# Designing a minibinder against a bacterial thioredoxin domain-containing protein

This site on a bacterial thioredoxin domain-containing protein poses a problem of mixed chemistry. Aromatic and aliphatic side chains lie close to acidic ones, so a binder must cover greasy surface while accommodating charged and polar neighbors.

Target sequence: MNNSLDIKDVTTFYEEDKHLIFGYTPTCGTCKVSERMLDIANEILQLPLLKIDLNFYPQFCKDMQIMSTPILLLMNKDKEVKRIYAFKSVTDLLENLK

Starting binder, 82 residues: SREAMRMLVFNILASQIVKAKAAGDYELADRKKDALANFFKKHGVTLKTVYKWAKNLKLPSKEAKEAHIEVGLEVLEKVKNQ

Backbone model:
């Protein structure tokens, strides 16, 4: 289910002006490497980060038109600001998320 | 969209509340219900919305879906009594 955040982070997280949602599935071959790159980038950015297994949220995938995993969403409250499917490097992530 | 994000928050918290109750951690479950109540209050979540969200969730069983509805109803009652 939700493996990386406690309950407080979810509701206050949703209200943050800038926060990250990382979507993965267990069958995704590149998701672990992408997650590692994201964690390193976020040691610098210090943004609230929610990691979710998208297998449990098919309606969310449909509503947000998520096409593949891994996916990183940069959010302002409940609005999507930017979307990343290609996790090229830590440096690239930092550039795309500033 | 706003509705997709609100449903995601509900699904996550309801699942966490169900798991906390199953583990006997009723203090944690109550804290999570309080957080969800504040969320429901802030976003004007209604009974109709809870049933709509529960209908749209993909959960492993009818029992899990019913547990999510029960959590939603409990939290709405909390909001009403505040």
């Amino acid at each position: 289910m939700n493996n990386s955040l406690d309950i407080k982070d979810v509701t206050t997280f949703y209200e943050e002006d800038k926060h990250l949602i990382f979507g993965y599935t267990p069958t995704c071959g590149t998701c672990k490497v992408s997650e590692r790159m994201l964690d390193i980038a976020n040691e610098i950015l210090q943004l609230p980060l929610l990691k979710i297994d998208l297998n449990f949220y098919p309606q969310f995938c449909k509503d947000m038109q998520i096409m593949s995993t891994p996916i990183l969403l940069l959010m302002n409250k409940d609005k999507e600001v930017k979307r990343i499917y290609a996790f090229k490097s830590v440096t690239d992530l930092l550039e795309n998320l500033k | 969209s706003r509705e997709a994000m609100r449903m995601l928050v509900f699904n996550i918290l309801a699942s966490q509340i169900v798991k906390a109750k199953a583990a006997g951690d009723y203090e944690l479950a109550d804290r999570k219900k309080d957080a969800l109540a504040n969320f429901f209050k802030k976003h004007g979540v209604t009974l109709k919305t809870v049933y709509k969200w529960a209908k749209n969730l993909k959960l492993p069983s009818k029992e899990a879906k019913e547990a999510h509805i029960e959590v939603g109803l409990e939290v709405l009652e909390k909001v009403k009594n505040q």

All structures and binding outcomes here come from computation, with no laboratory measurement behind them. Each candidate carries substitutions in the binder and is compared with the baseline, the best design up to that point.

## Helix 1 and the Lys42 salt bridge

Which label fits L8F/K42E: beneficial, detrimental or neutral?

Result: Detrimental, by prediction, and no reliable binding pose emerges. In the baseline, Leu8 on helix 1 nestles against the target's Ile52, Tyr57 and Phe60, while Lys42 on helix 2 forms a salt bridge with its Glu15. Crowding by the ring or repulsion between glutamates could be responsible.

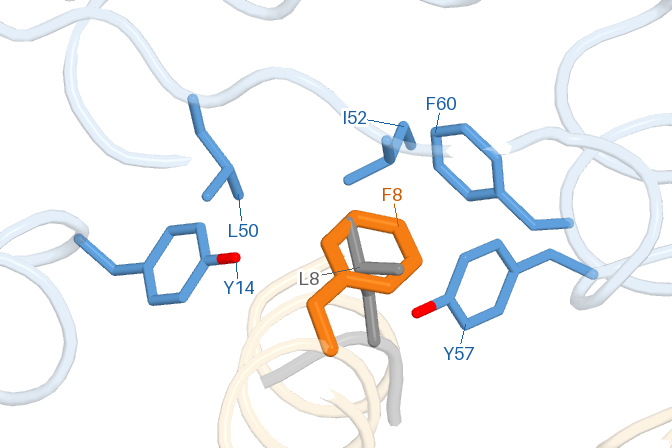
L8F near target Ile52, Tyr57 and Phe60, with the old side chain gray, the new one orange and target residues blue. Here and below, any dashes link polar atoms that lie close in one sampled model; only those that persist from model to model count as bonds in the text.

Does the Q16Y candidate bind more or less avidly than the baseline?

Result: About equally, as modelled, so the baseline stays. Gln16 on helix 1 grazes the target's Asn2 and Asp6, whereas tyrosine rests on its Leu5. Binder Ile12 meanwhile loses target Asn2, so gains and losses may cancel.

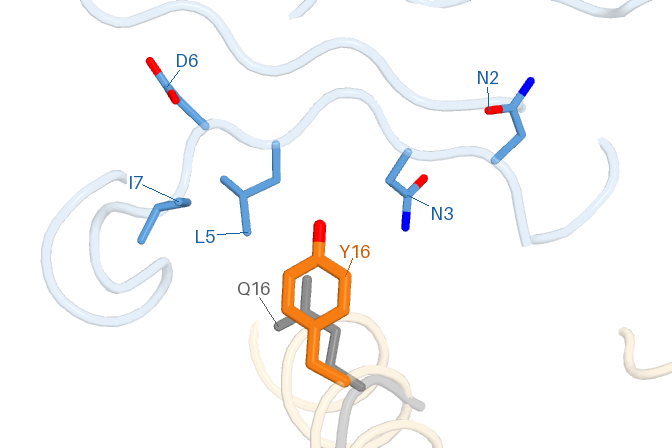
Q16Y beside target Asn2, Leu5 and Asp6.

Does L13A/K19R damage the interface?

Result: No, predicted binding improves, and this becomes the baseline. On helix 1, Leu13 presses against the target's Val10 and Thr11, which alanine only brushes, and Arg19 makes no lasting contact. Binder Leu57 gains target Phe56. A smaller residue 13 may let the helix settle, though neither substitution is tested alone.

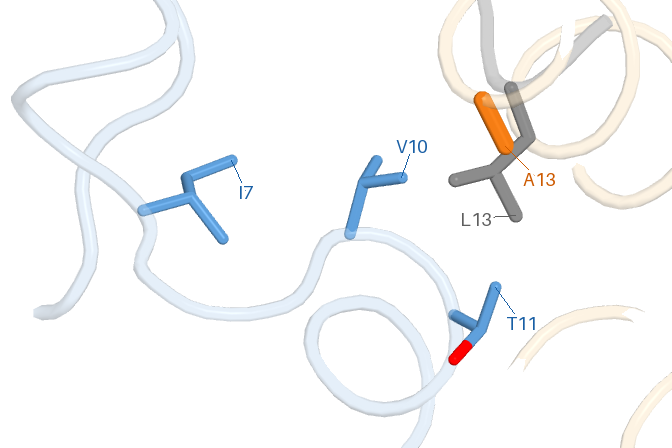
L13A facing target Val10 and Thr11.

What does M5E/K42E do to binding?

Result: It greatly weakens predicted binding, leaving no dependable pose. Met5 on helix 1 lies among the target's Ile21, Phe60, Met75 and Asp78. Glutamate would bring charge into a largely greasy pocket beside an acid, while Glu42 again sacrifices the salt bridge to target Glu15.

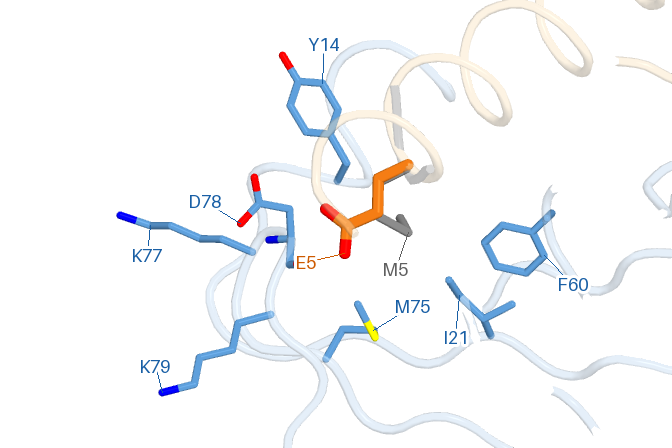
M5E among target Ile21, Phe60, Met75 and Asp78, with the candidate laid onto the earlier pose.

How would you describe the impact of R6G/A13L?

Result: Negative, according to the prediction. Leu13 regains contact with target Val10, but binder His43 loses a hydrogen bond to target Tyr14. Arg6 has no stable partner, yet glycine may loosen helix 1, so the returning leucine cannot take sole blame.

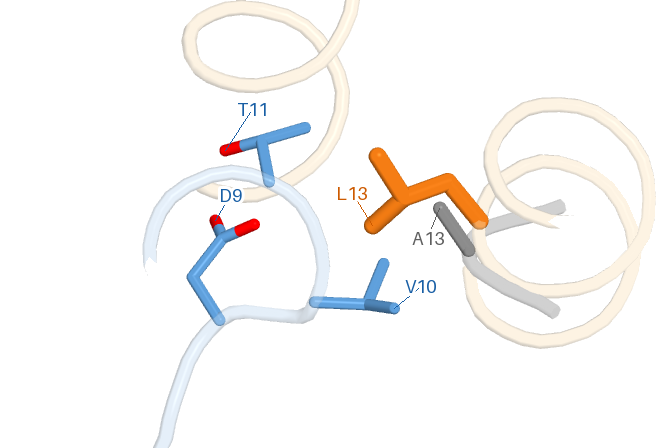
A13L beside target Val10 and Thr11.

## The face around target Tyr57 and Tyr14

Following R6M/L8Y/L57I, how does the binder compare with the baseline?

Result: It is predicted to bind far worse, with no trustworthy pose. Tyr8 would push a ring and a hydroxyl into leucine's hydrophobic seat, a plausible cause. However, Ile57 also alters a loop residue resting on target Phe56 and Tyr57, and Met6 adds another unknown.

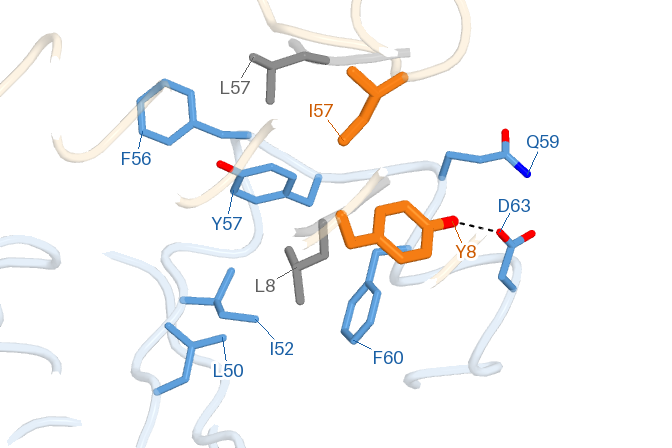
L8Y and L57I near target Ile52, Phe56, Tyr57 and Phe60.

Is S1I/L8V beneficial, detrimental or neutral?

Result: Neutral in the model, and it is not kept. The shorter Val8 retains target Tyr57 and Phe60 but no longer reaches Ile52, while Ile1 at the binder's tip settles on target Met64. A smaller aliphatic residue 8 seems tolerable, at least in this pairing.

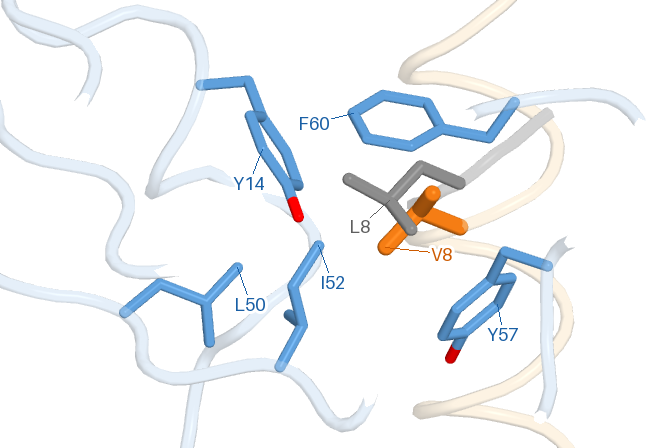
L8V near target Ile52, Tyr57 and Phe60.

Does N11Q/H43Q make binding more or less avid?

Result: More avid, by prediction, making this the baseline. Asn11 on helix 1 only skims target Tyr57; the longer glutamine lies against that ring and hydrogen-bonds to the backbone of target Phe56. On helix 2, Gln43 preserves histidine's hydrogen bond to target Tyr14. The added reach at 11 may help, but the pair shares the credit.

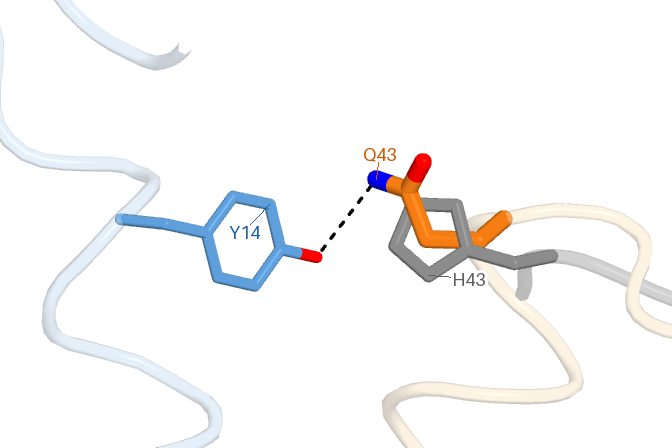
H43Q beside target Tyr14.

Does F39W/K58P harm the interface?

Result: Yes, modelled binding suffers. Trp39 on helix 2 covers the same target residues as phenylalanine, Thr11 and Tyr14, while binder Leu36 loses Thr11. In the loop, Pro58 touches target Pro58 and Gln59. Extra bulk or a stiffer backbone may cost more than the added contact returns.

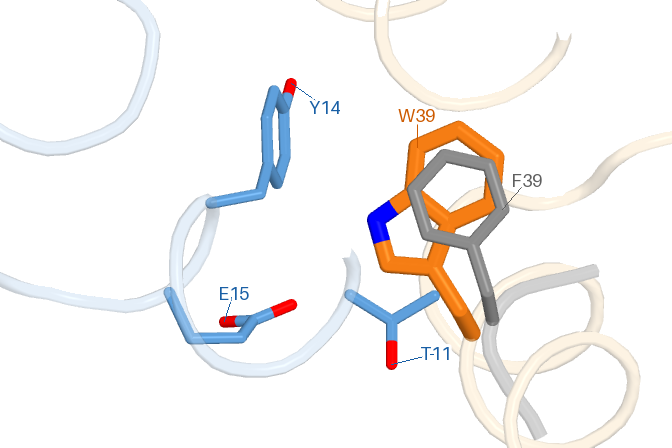
F39W against target Thr11, Tyr14 and Glu15.

What effect does R2K/Q11E have on binding?

Result: Predicted binding weakens sharply. Lys2 on helix 1 meets target Asp78 much as arginine does. Glu11 stays on target Tyr57 but loses the hydrogen bond to the Phe56 backbone. A carboxylate cannot donate that bond and is costly to shield from water, making Q11E the likelier cause.

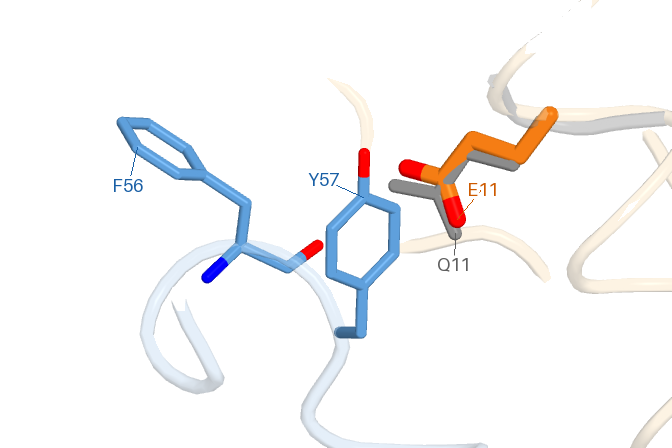
Q11E beside target Phe56 and Tyr57.

## The edge at target Asp63 and the Met75 pocket

How would you describe the impact of M7K?

Result: Positive in the prediction, and Lys7 joins the baseline. Met7 on helix 1 hardly reaches target Gln59, whereas lysine forms a salt bridge with target Asp63. This lone substitution suggests that a charged side chain suits the polar edge better than methionine.

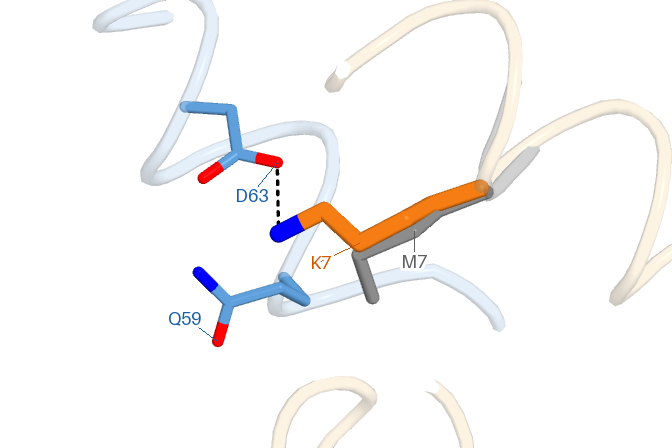
M7K near target Gln59 and Asp63.

After R2E/A4P, how does binding compare with the baseline?

Result: It is expected to be comparable, so nothing is adopted. Glu2 gives up arginine's contact with target Asp78, which therefore seems dispensable. Pro4 keeps alanine's contacts with target Asp63 and Met64, and proline is often tolerated in a helix's first turn.

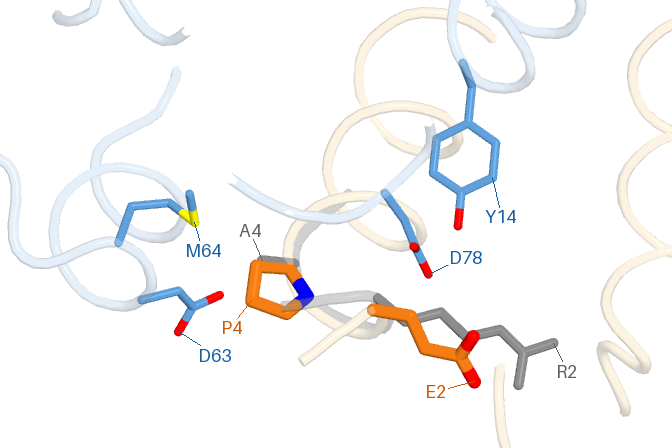
A4P and R2E near target Asp63, Met64 and Asp78.

Which label suits R19Q/Q43K/L57M: beneficial, detrimental or neutral?

Result: Strongly detrimental, as computed. Lys43 still lies on target Tyr14 but brings a charge to the ring. Gln19 and Met57 shed peripheral contacts, binder Met5 loses Tyr14, and binder Gln11 loses its hydrogen bond. These scattered changes identify no single cause.

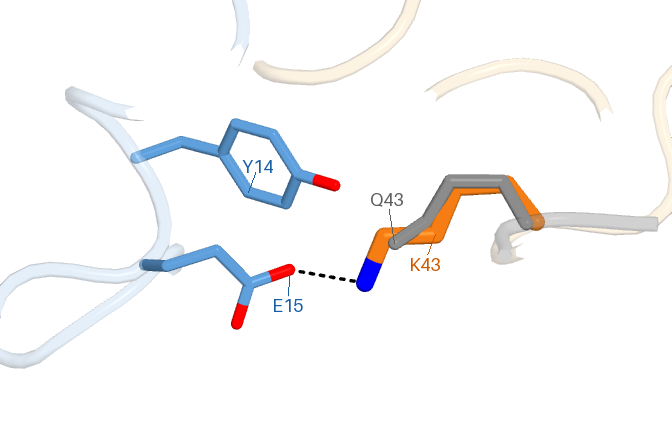
Q43K near target Tyr14 and Glu15.

Does M5R/Q16N/A35N bind more or less avidly than the baseline?

Result: Far less avidly, by prediction, and no convincing pose appears. Gln16 and Ala35, on helices 1 and 2, only skim the target, whereas Met5 occupies the pocket at target Ile21, Phe60 and Met75. Arginine probably suits this greasy space as poorly as glutamate, despite target Asp78 nearby.

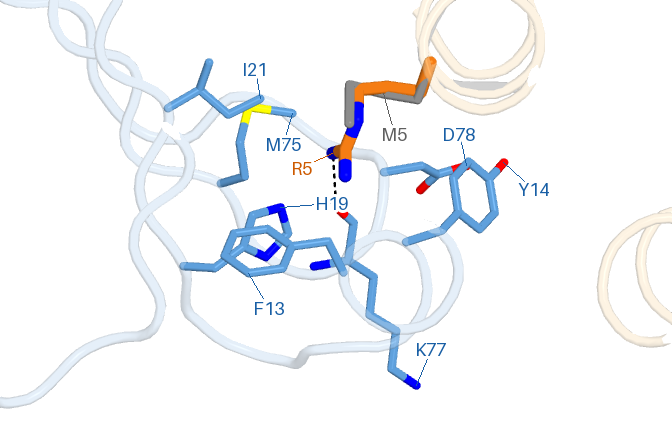
M5R near target Ile21, Met75 and Asp78.

Is M5L/R19L damaging to the interface?

Result: Yes, predicted binding falls. Leu5 keeps most of methionine's partners but misses target Ile21, and Leu19 loses arginine's contact with target Met1. The pocket may need methionine's flexible, unbranched reach as well as its hydrophobicity, although R19L could contribute.

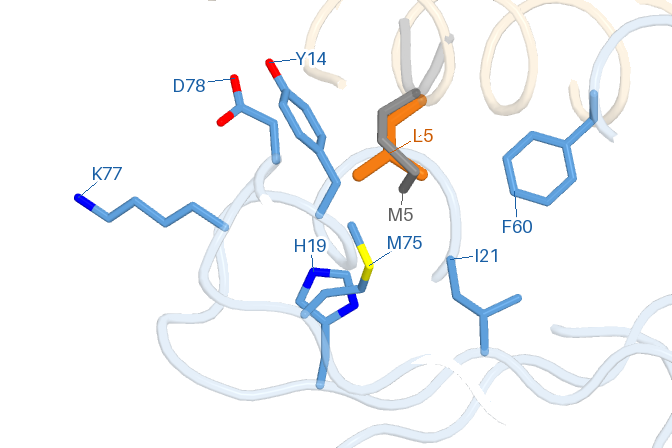
M5L among target Tyr14, Ile21, Phe60 and Met75.

## The binder's loop and its helical contacts

What does Q11W/K58M do to binding?

Result: It weakens modelled binding severely. Trp11 spreads over target Tyr57 and Gln59 but forfeits the hydrogen bond to the Phe56 backbone. Met58 rests on target Pro58 and removes a like-charge approach to target Lys62. That apparent relief is not enough, perhaps because the indole fits poorly where a slim amide sat.

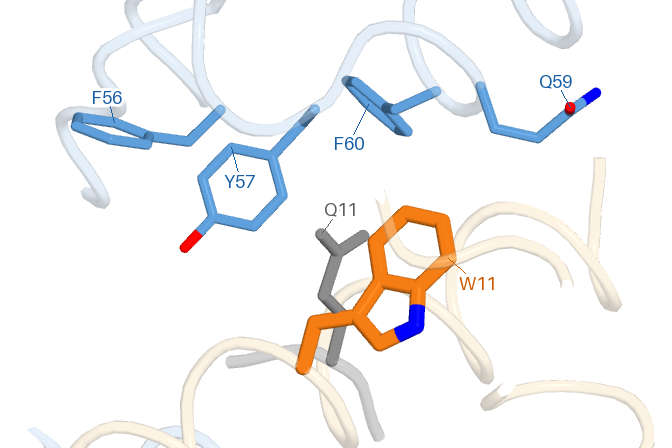
Q11W near target Phe56, Tyr57 and Gln59.

How would you describe the impact of K7E/A35R/K58G?

Result: Positive, by prediction, and all three enter the baseline. Gly58 forms a backbone-to-backbone hydrogen bond with target Phe56 and removes the positive charge near target Lys62. Arg35 reaches target Asp9, which alanine only grazes.

These gains may outweigh two losses: Glu7 trades the salt bridge for contact with target Gln59 and an unfavorable approach to Asp63, and binder Gln11 loses its hydrogen bond. Neither bond is evidently essential, and no substitution can be credited alone.

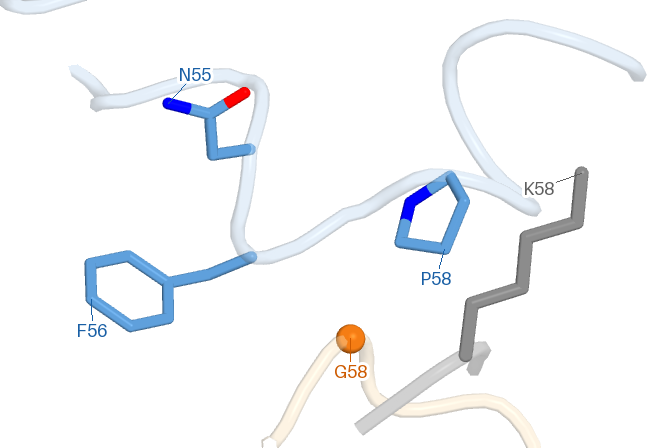
K58G near target Asn55, Phe56 and Pro58, with the old binder laid onto the new pose.

Following E7M/L8F, how does the binder compare with the baseline?

Result: It is predicted to bind far worse. Met7 removes the like-charge pairing with target Asp63 but makes little contact. Phe8 adds target Leu50, while binder Met5 loses target Ile21 and binder Ile12 loses Leu50. The ring may displace its neighbors, consistent with the earlier aromatic substitutions here.

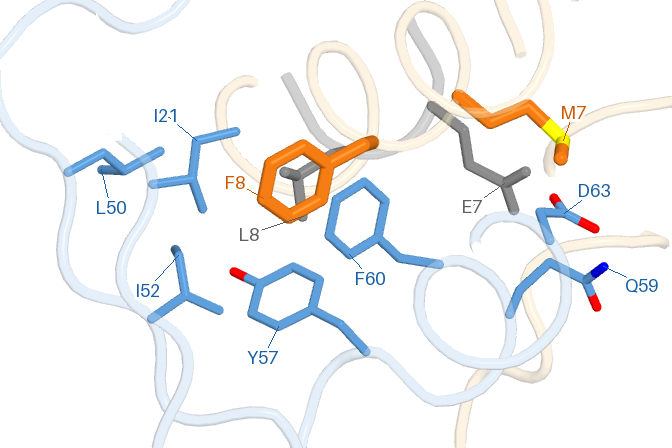
L8F and E7M near target Leu50, Ile52, Tyr57, Phe60 and Asp63.

Is Q43N beneficial, detrimental or neutral?

Result: Neutral, as modelled, and Gln43 stays. The shorter amide still hydrogen-bonds to target Tyr14, suggesting that this position tolerates some variation in length.

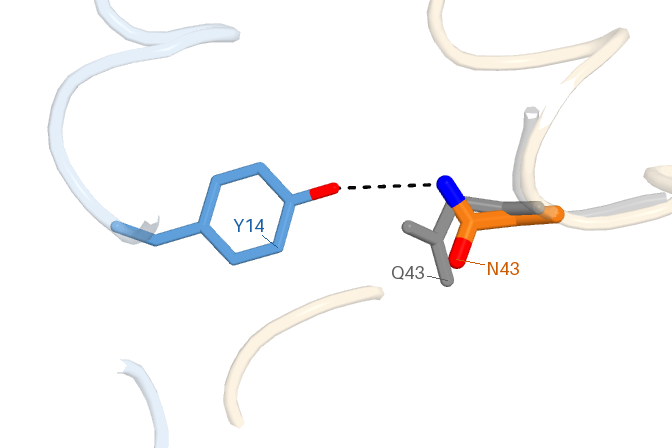
Q43N beside target Tyr14.

## The whole interface

The best design is the K7E/A35R/K58G candidate. Relative to the start it carries M7E/N11Q/L13A/K19R/A35R/H43Q/K58G, and it is predicted to bind far better, with a confidently modelled interface.

Final sequence: SREAMRELVFQIAASQIVRAKAAGDYELADRKKDRLANFFKKQGVTLKTVYKWAKNLGLPSKEAKEAHIEVGLEVLEKVKNQ

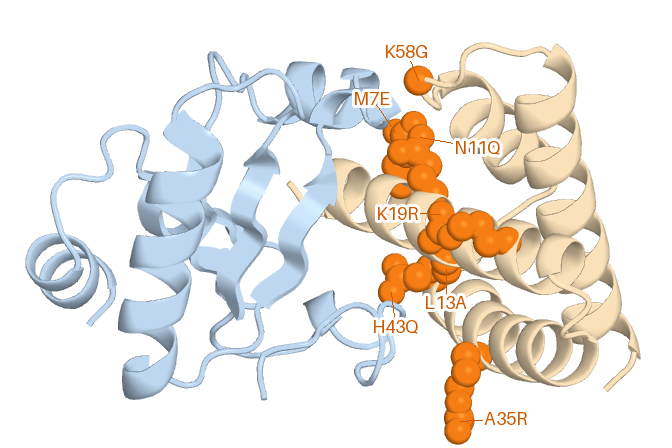
The final complex, with the target pale blue, the binder pale orange and side chains that differ from the start as orange spheres.

The predictions favor a nonpolar core on helix 1: Met5 reaching the target's Ile21, Phe60 and Met75, and an aliphatic residue 8 against its Tyr57 and Phe60. Binder Val9, Ile12 and Phe39 extend the hydrophobic cover, though the first two are never varied. Compact residues accompany the better designs at positions 4 and 13.

Around this core, the predictions favor glutamine at 11 beside target Tyr57, an uncharged hydrogen-bonding residue at 43 for target Tyr14, and Lys42 opposite target Glu15. Arg35 near target Asp9 and Gly58 against the Phe56 backbone are favored as part of a group. At 7, lysine is the only residue shown to help on its own, although the best design carries glutamate.

The substitutions to avoid, judged mostly from combined changes, are charge or branching at 5, aromatic rings at 8, acid or great bulk at 11, and glutamate at 42.